# Recognition of a C39 family peptidase by a nanobody

The target was a C39 family peptidase from Caldilineaceae, possibly a single domain of the full protein. Its site combined arginine-rich helices with neighboring strands and loops. The binder was a 117-residue nanobody. All structures and binding effects described here came from computation, not measurement.

Target sequence: MQRAVTLRRAHPPAKRSKTMSRLSRVRYEAQLEDGYCLPACARMVLAALDVPLSQQAIALRLQTSDAGTPFSRLRRLADANLNVDVQAGGTIEQISTAIAADIPVIAAVDATWLPHAQIESPHAVVVVNLSASQISILDPAAGNEVIDVPLDAWLAAWIEMDCIYAVITR

Starting nanobody, the first lead: QVQLVESGGGLVQSGDSLRLSCTASGRTFFIYDMGWYRQAPGKRRELVADIDSKGNAFYADSVKGRFTISRDNTKDTVYLQMNSLKPEDTAVYYCNALNERTVVDYWGKGTQVTVSS

Predicted starting complex, target first:
Amino acid sequence: MQRAVTLRRAHPPAKRSKTMSRLSRVRYEAQLEDGYCLPACARMVLAALDVPLSQQAIALRLQTSDAGTPFSRLRRLADANLNVDVQAGGTIEQISTAIAADIPVIAAVDATWLPHAQIESPHAVVVVNLSASQISILDPAAGNEVIDVPLDAWLAAWIEMDCIYAVITR
Amino acid sequence: QVQLVESGGGLVQSGDSLRLSCTASGRTFFIYDMGWYRQAPGKRRELVADIDSKGNAFYADSVKGRFTISRDNTKDTVYLQMNSLKPEDTAVYYCNALNERTVVDYWGKGTQVTVSS
Repeated sequence: MQRAVTLRRAHPPAKRSKTMSRLSRVRYEAQLEDGYCLPACARMVLAALDVPLSQQAIALRLQTSDAGTPFSRLRRLADANLNVDVQAGGTIEQISTAIAADIPVIAAVDATWLPHAQIESPHAVVVVNLSASQISILDPAAGNEVIDVPLDAWLAAWIEMDCIYAVITR
Repeated sequence: QVQLVESGGGLVQSGDSLRLSCTASGRTFFIYDMGWYRQAPGKRRELVADIDSKGNAFYADSVKGRFTISRDNTKDTVYLQMNSLKPEDTAVYYCNALNERTVVDYWGKGTQVTVSS
């Protein structure tokens, strides 16, 4: 059950601010402990859908361990009201399409390639914006602000994890 | 490449039990996470239960306590024991095999389960 890529979607104009309801509602949440990067990312994107699962509830559902959570376990969040699409081999164009559709993206990265650097890999982050030169992420291990990552650094980090990403939608 | 064949669906009454089976073709069944999904008319396909390659099971809240997933790696088969069936369980049930490393998955064609009140 793979989500089809939206064909031929143009990049949105810079002035799409009036339709930012879901992306503007993604609020930073630090991971509760080591190994919780994926539950924290899921929490952030689910809260923007008004799905009130805590990181602990998500971790129980995903069977998170001290070694972390396999990325594909995000599929366990799907139900009659939520679609969860996990793909490998993602492209910048697919991220751009999701952001243009007001959808945050959870991505697996090798954090050693990120300029603000986490030592542990694999890691998960939430993508909330994209420009020609930078990708804007929320990193649950790195503090409370949006981090702008140069696109080449982000691509290196993402390629190390086979460009795996997920989107969660109603 | 994996092919999945479901069996065991049918028409039953509320409160009855059914056991679904899904047999995989291919060499490396033991590496896959196996799952059961269902789709009722007009609704999205939803996860019912899955079981990883080590035998750890997960259940959707709507079926927890009533359904049991299990796997037999010697028969390349995953099972779903469905007890205390309700009309709300009526759906086409699909088997899924997921390679966790590559995120490539395979789907069966589905088996109909109909629970009359």

Residues are numbered sequentially along each chain, not by an antibody scheme. Every substitution was in the binder, and each mutant was built from the current lead and compared with it.

## 1. N56S/F58N/L98Y

The N56S/F58N/L98Y mutant's affinity was estimated to be far lower than the current lead's. F58 in CDR2 had packed against target R61 and R76, and L98 in CDR3 against target R75, while N56 only grazed the surface. No reliable complex emerged. Arginine offers a flat face and an aliphatic stem for packing, so losing the ring at 58 was one plausible cause.

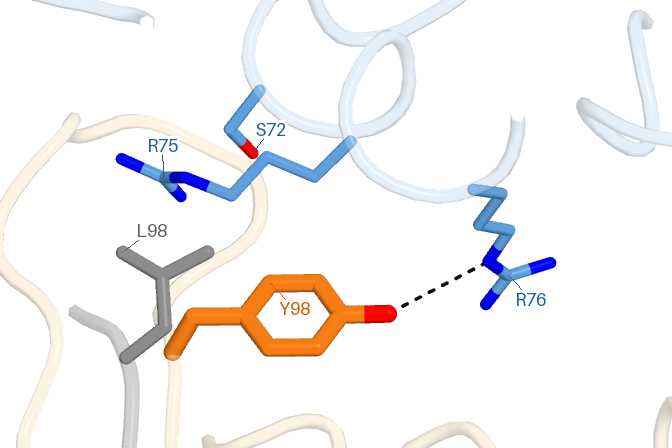
L98Y beside target S72, R75 and R76, with the old side chain gray, the new one orange and target residues blue. Dashes in these pictures mark polar contacts in a single prediction; the text follows the consensus of the predictions, so the two can differ.

## 2. D52A/D105H

D52A/D105H weakened predicted binding. D52 in CDR2 had formed a salt bridge with target R73, and D105 in CDR3 another with target R75. The mutant could not be placed with confidence. Neither replacement carries a negative charge, which suggested that at least one of these ion pairs mattered.

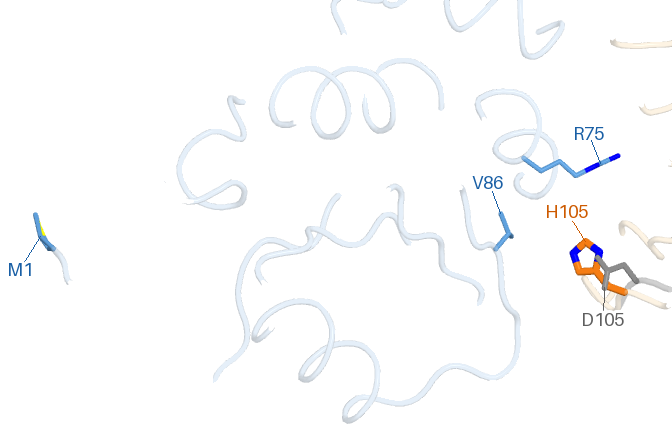
D105H with target M1, R75 and V86.

## 3. F58Q/N96E/L98Q

Modelled binding with F58Q/N96E/L98Q worsened sharply. Glutamines replaced the hydrophobic side chains resting on target R61, R75 and R76, and the binding mode became uncertain. N96 in CDR3 had only brushed target R75, and an acid there apparently could not make up for the lost packing.

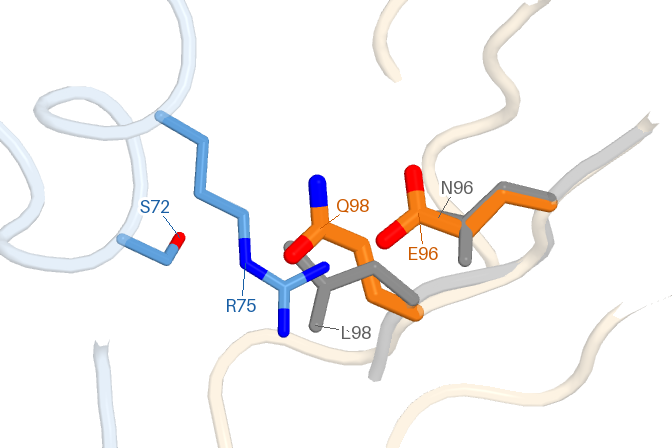
L98Q and N96E, overlaid on the earlier design's pose, with target S72 and R75.

## 4. D33V/D105E

When D33V/D105E was introduced, the complex was predicted to be tighter, and this mutant became the current lead. Position 33 in CDR1 made no stable contact before or after. E105 preserved the salt bridge with target R75. Its extra methylene may have improved the geometry, although an indirect effect of V33 was also possible.

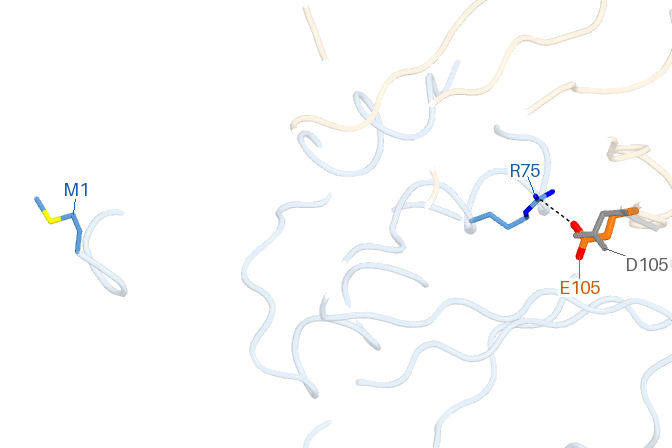
D105E with target M1 and R75.

## 5. F30S/R101D/V103I

Put simply, F30S/R101D/V103I was expected to make the binder stick more tightly, and all three were carried forward. In CDR3, V103 had packed against target V86 and I164. The larger I103 also reached target S72, Q87 and A88, suggesting a fuller fit. Position 101 still only skimmed target D162 and I164, and position 30 in CDR1 had no lasting contact.

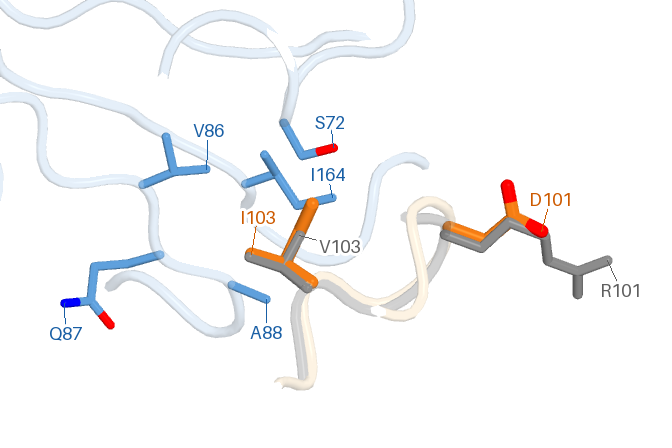
V103I and R101D with target S72, V86, Q87, A88 and I164.

## 6. A57V/F58L/E100Y

Affinity with A57V/F58L/E100Y was estimated to be much lower than the current lead's, with no dependable pose. In the lead, the A57 backbone hydrogen-bonded to target Q63, while E100 in CDR3 packed on target P70 and formed a salt bridge with target R73. Tyrosine removed that charge and leucine removed the ring at 58. Either loss, or the added bulk at 57, could have been responsible.

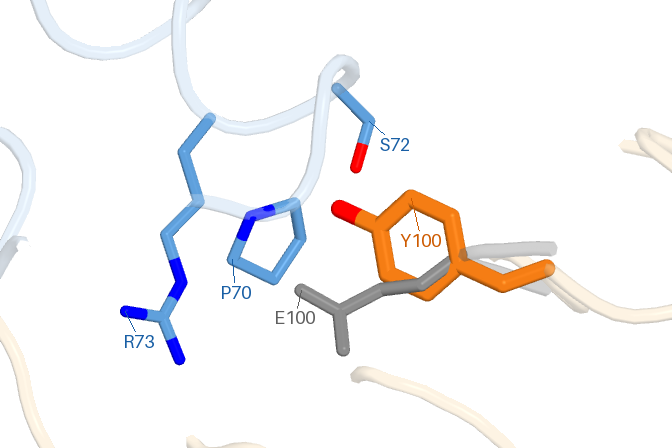
E100Y, overlaid on the earlier design's pose, with target P70, S72 and R73.

## 7. L98V/D101S

L98V/D101S greatly weakened computed binding. The shorter V98 only grazed target S72 and R75, where leucine had packed on R75, and S101 remained peripheral. Framework Y37 also lost a hydrogen bond to target R75, and I103 lost its packing on target Q87 and A88. CDR3 may therefore have settled differently.

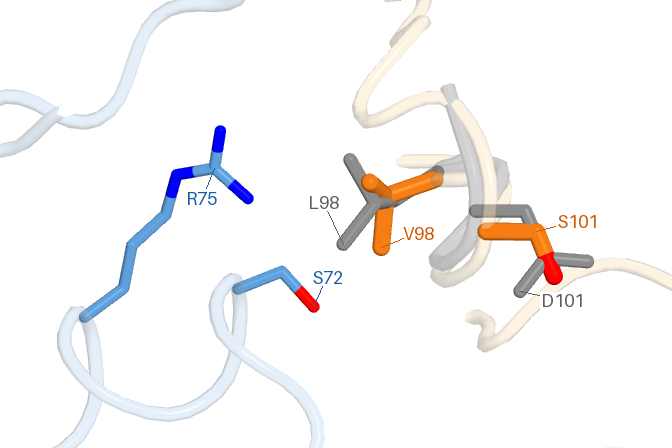
L98V and D101S with target S72 and R75.

## 8. S53T/N99L/V104D

Predicted binding with S53T/N99L/V104D improved, making this the current lead. None of these positions, one in CDR2 and two in CDR3, made a stable contact before or after. Indeed, L98 stopped packing on target R75, and I103 on target V86 and Q87. The contacts did not explain the gain.

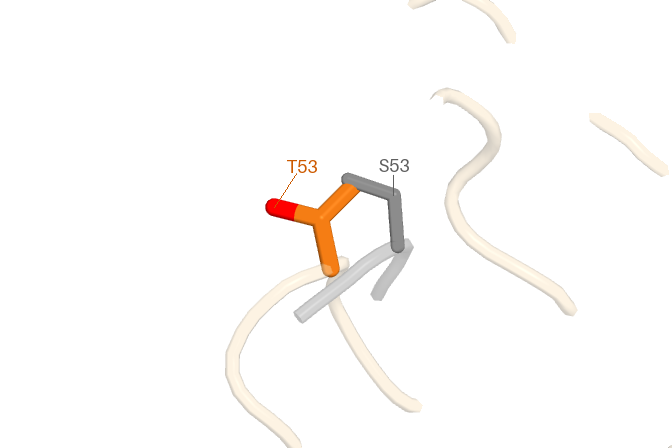
S53T, with no target residue close enough to be drawn.

## 9. D101F/E105V

When D101F/E105V was introduced, the modelled complex was far weaker and its arrangement uncertain. D101 had made only a glancing contact with target I164, but E105 had paired with target R75. Valine cannot form that salt bridge, so the result, like that of mutant 2, was consistent with a need for an acid at 105.

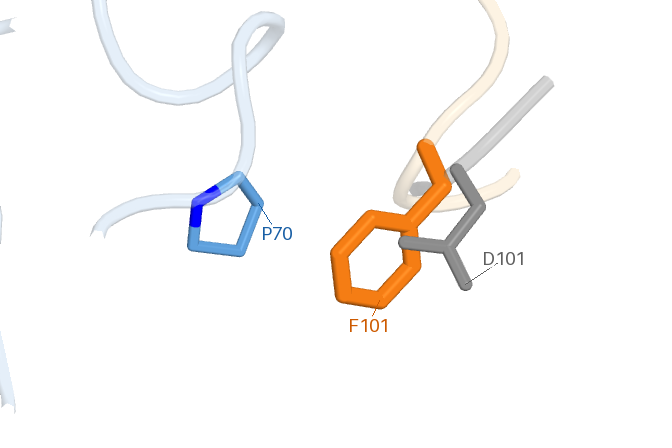
D101F with target P70.

## 10. N56F/E100S

N56F/E100S was expected to make the binder stick much less tightly. Position 56 had no stable contact in either form. S100, short and neutral, lost both the packing on target P70 and the salt bridge with target R73, the likeliest source of the decline. I103 regained packing on target A88, apparently too little to compensate.

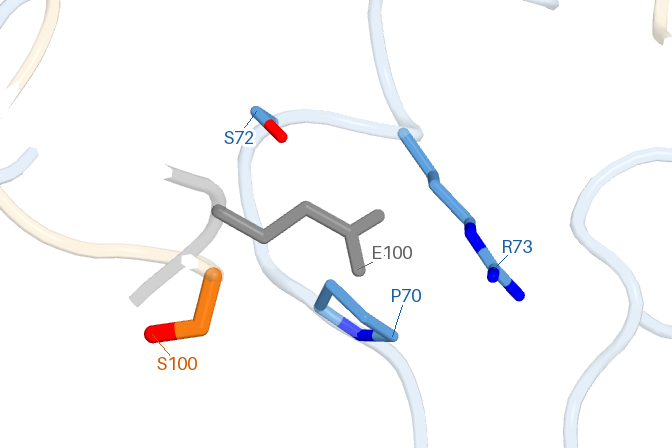
E100S with target P70, S72 and R73.

## 11. D50G/N56S/I103M

The D50G/N56S/I103M mutant's affinity was estimated to fall far below the current lead's, and no trustworthy pose was found. Glycine removed the CDR2 side chain that had formed a salt bridge with target R76. Flexible methionine replaced the branched isoleucine against target S72 and I164. Either seemed a likelier cause than the change at 56, which had no steady contact.

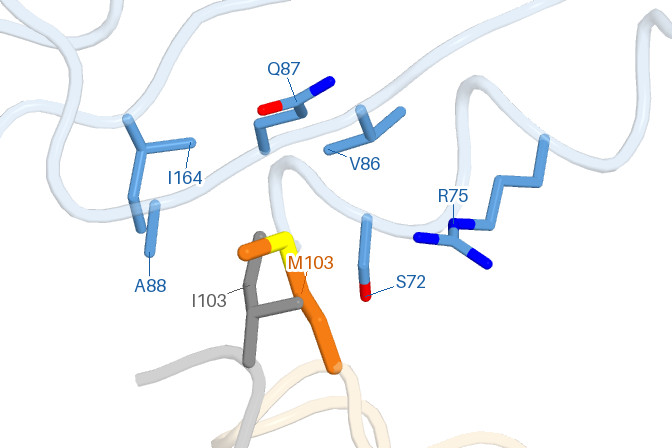
I103M with target S72, R75, V86, Q87, A88 and I164.

## 12. A57I/F58R

A57I/F58R severely weakened predicted binding and left the pose unresolved. Arginine replaced the ring that had packed on target R61 and R76, probably bringing like charges together. A57 had bonded to target Q63 through its backbone, so a larger side chain offered that bond no obvious benefit.

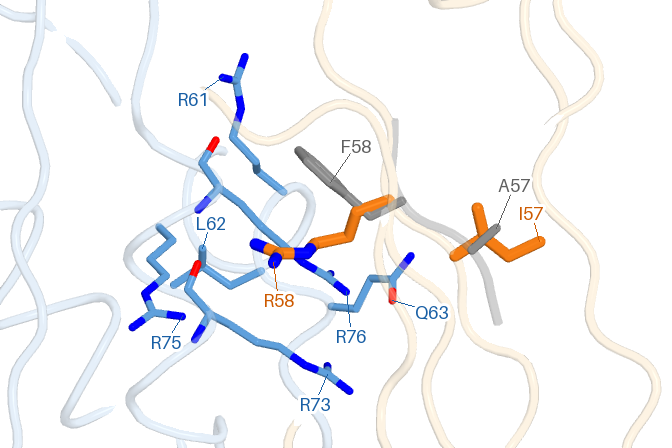
F58R and A57I, overlaid on the earlier design's pose, with target R61, Q63, R73 and R76 among the residues drawn.

## 13. F58N/T102I

Computed binding with F58N/T102I worsened greatly. N58 still packed on target R76 but no longer on target R61, suggesting that the small amide could not span both as the ring had. In CDR3, the light contacts of T102 with target A88, D162 and I164 dwindled to D162 alone with isoleucine.

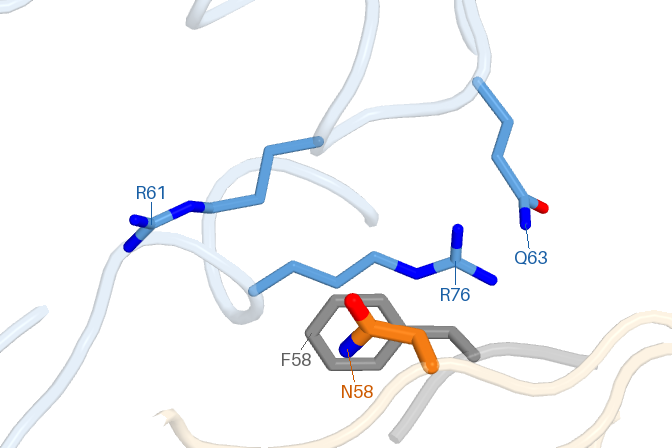
F58N with target R61, Q63 and R76.

## 14. D50Q/K54E

When D50Q/K54E was introduced, the complex was predicted to be tighter, and the pair entered the current lead. Q50 exchanged the salt bridge with target R76 for a hydrogen bond, so a negative charge was apparently dispensable here. Position 54 in CDR2 made no stable contact, although its charge reversal may have suited the basic site at longer range.

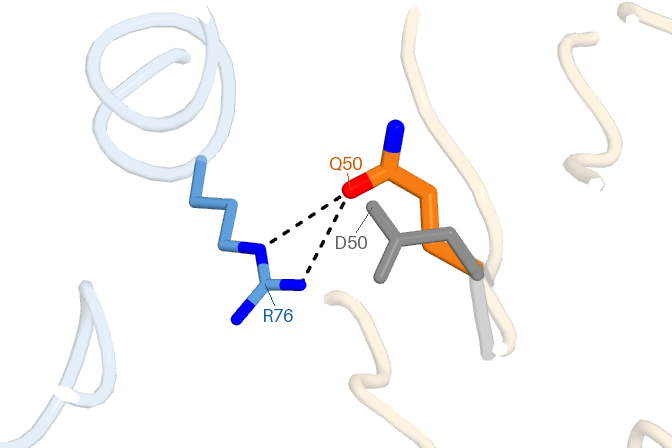
D50Q with target R76.

## 15. Q50I/I103L

Q50I/I103L was expected to make the binder stick far less tightly, and it yielded no convincing pose. Isoleucine at 50 could not hydrogen-bond to target R76, recalling the loss of a polar partner with glycine. Leucine at 103 kept the size but shifted the branch point, possibly spoiling the fit against target S72 and I164.

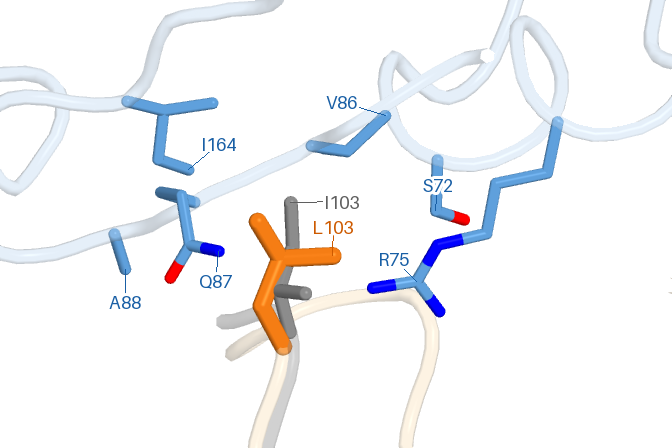
I103L with target S72, R75, V86, Q87, A88 and I164.

## What the target favored

The best design was mutant 14, carrying F30S/D33V/D50Q/S53T/K54E/N99L/R101D/V103I/V104D/D105E. It was predicted to bind far better than the starting nanobody, with a confidently modelled interface.

Final sequence: QVQLVESGGGLVQSGDSLRLSCTASGRTFSIYVMGWYRQAPGKRRELVAQIDTEGNAFYADSVKGRFTISRDNTKDTVYLQMNSLKPEDTAVYYCNALLEDTIDEYWGKGTQVTVSS

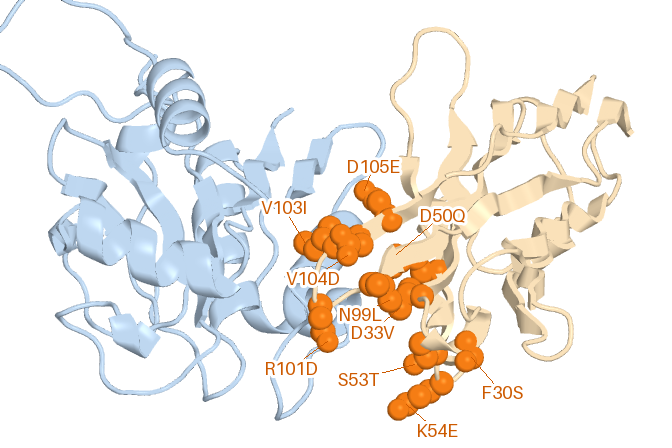
The final complex, with the target pale blue, the binder pale orange and side chains that differ from the start as orange spheres.

No substitution was tested alone, so each positional preference remained an inference. The predictions favored a binder that gave each arginine of the site a suitable partner. Glutamates at binder positions 100 and 105 paired with target R73 and R75, and framework D61 with target R61. Position 50 suited a hydrogen-bond acceptor for target R76, which did not have to be charged.

Packing completed the interface. The predictions favored phenylalanine at 58 against target R61 and R76, and isoleucine at 103 against target S72 and I164. Framework L47 on target R76, framework R44 on target N83 and the A57 backbone bond to target Q63 added support.

Every mutant that replaced F58 or L98, enlarged A57, swapped I103 for methionine or leucine, removed the acid at 100 or 105, or left position 50 without a polar side chain had weaker predicted binding. Those were the changes to avoid, even though L98 no longer packed on the target in the final design.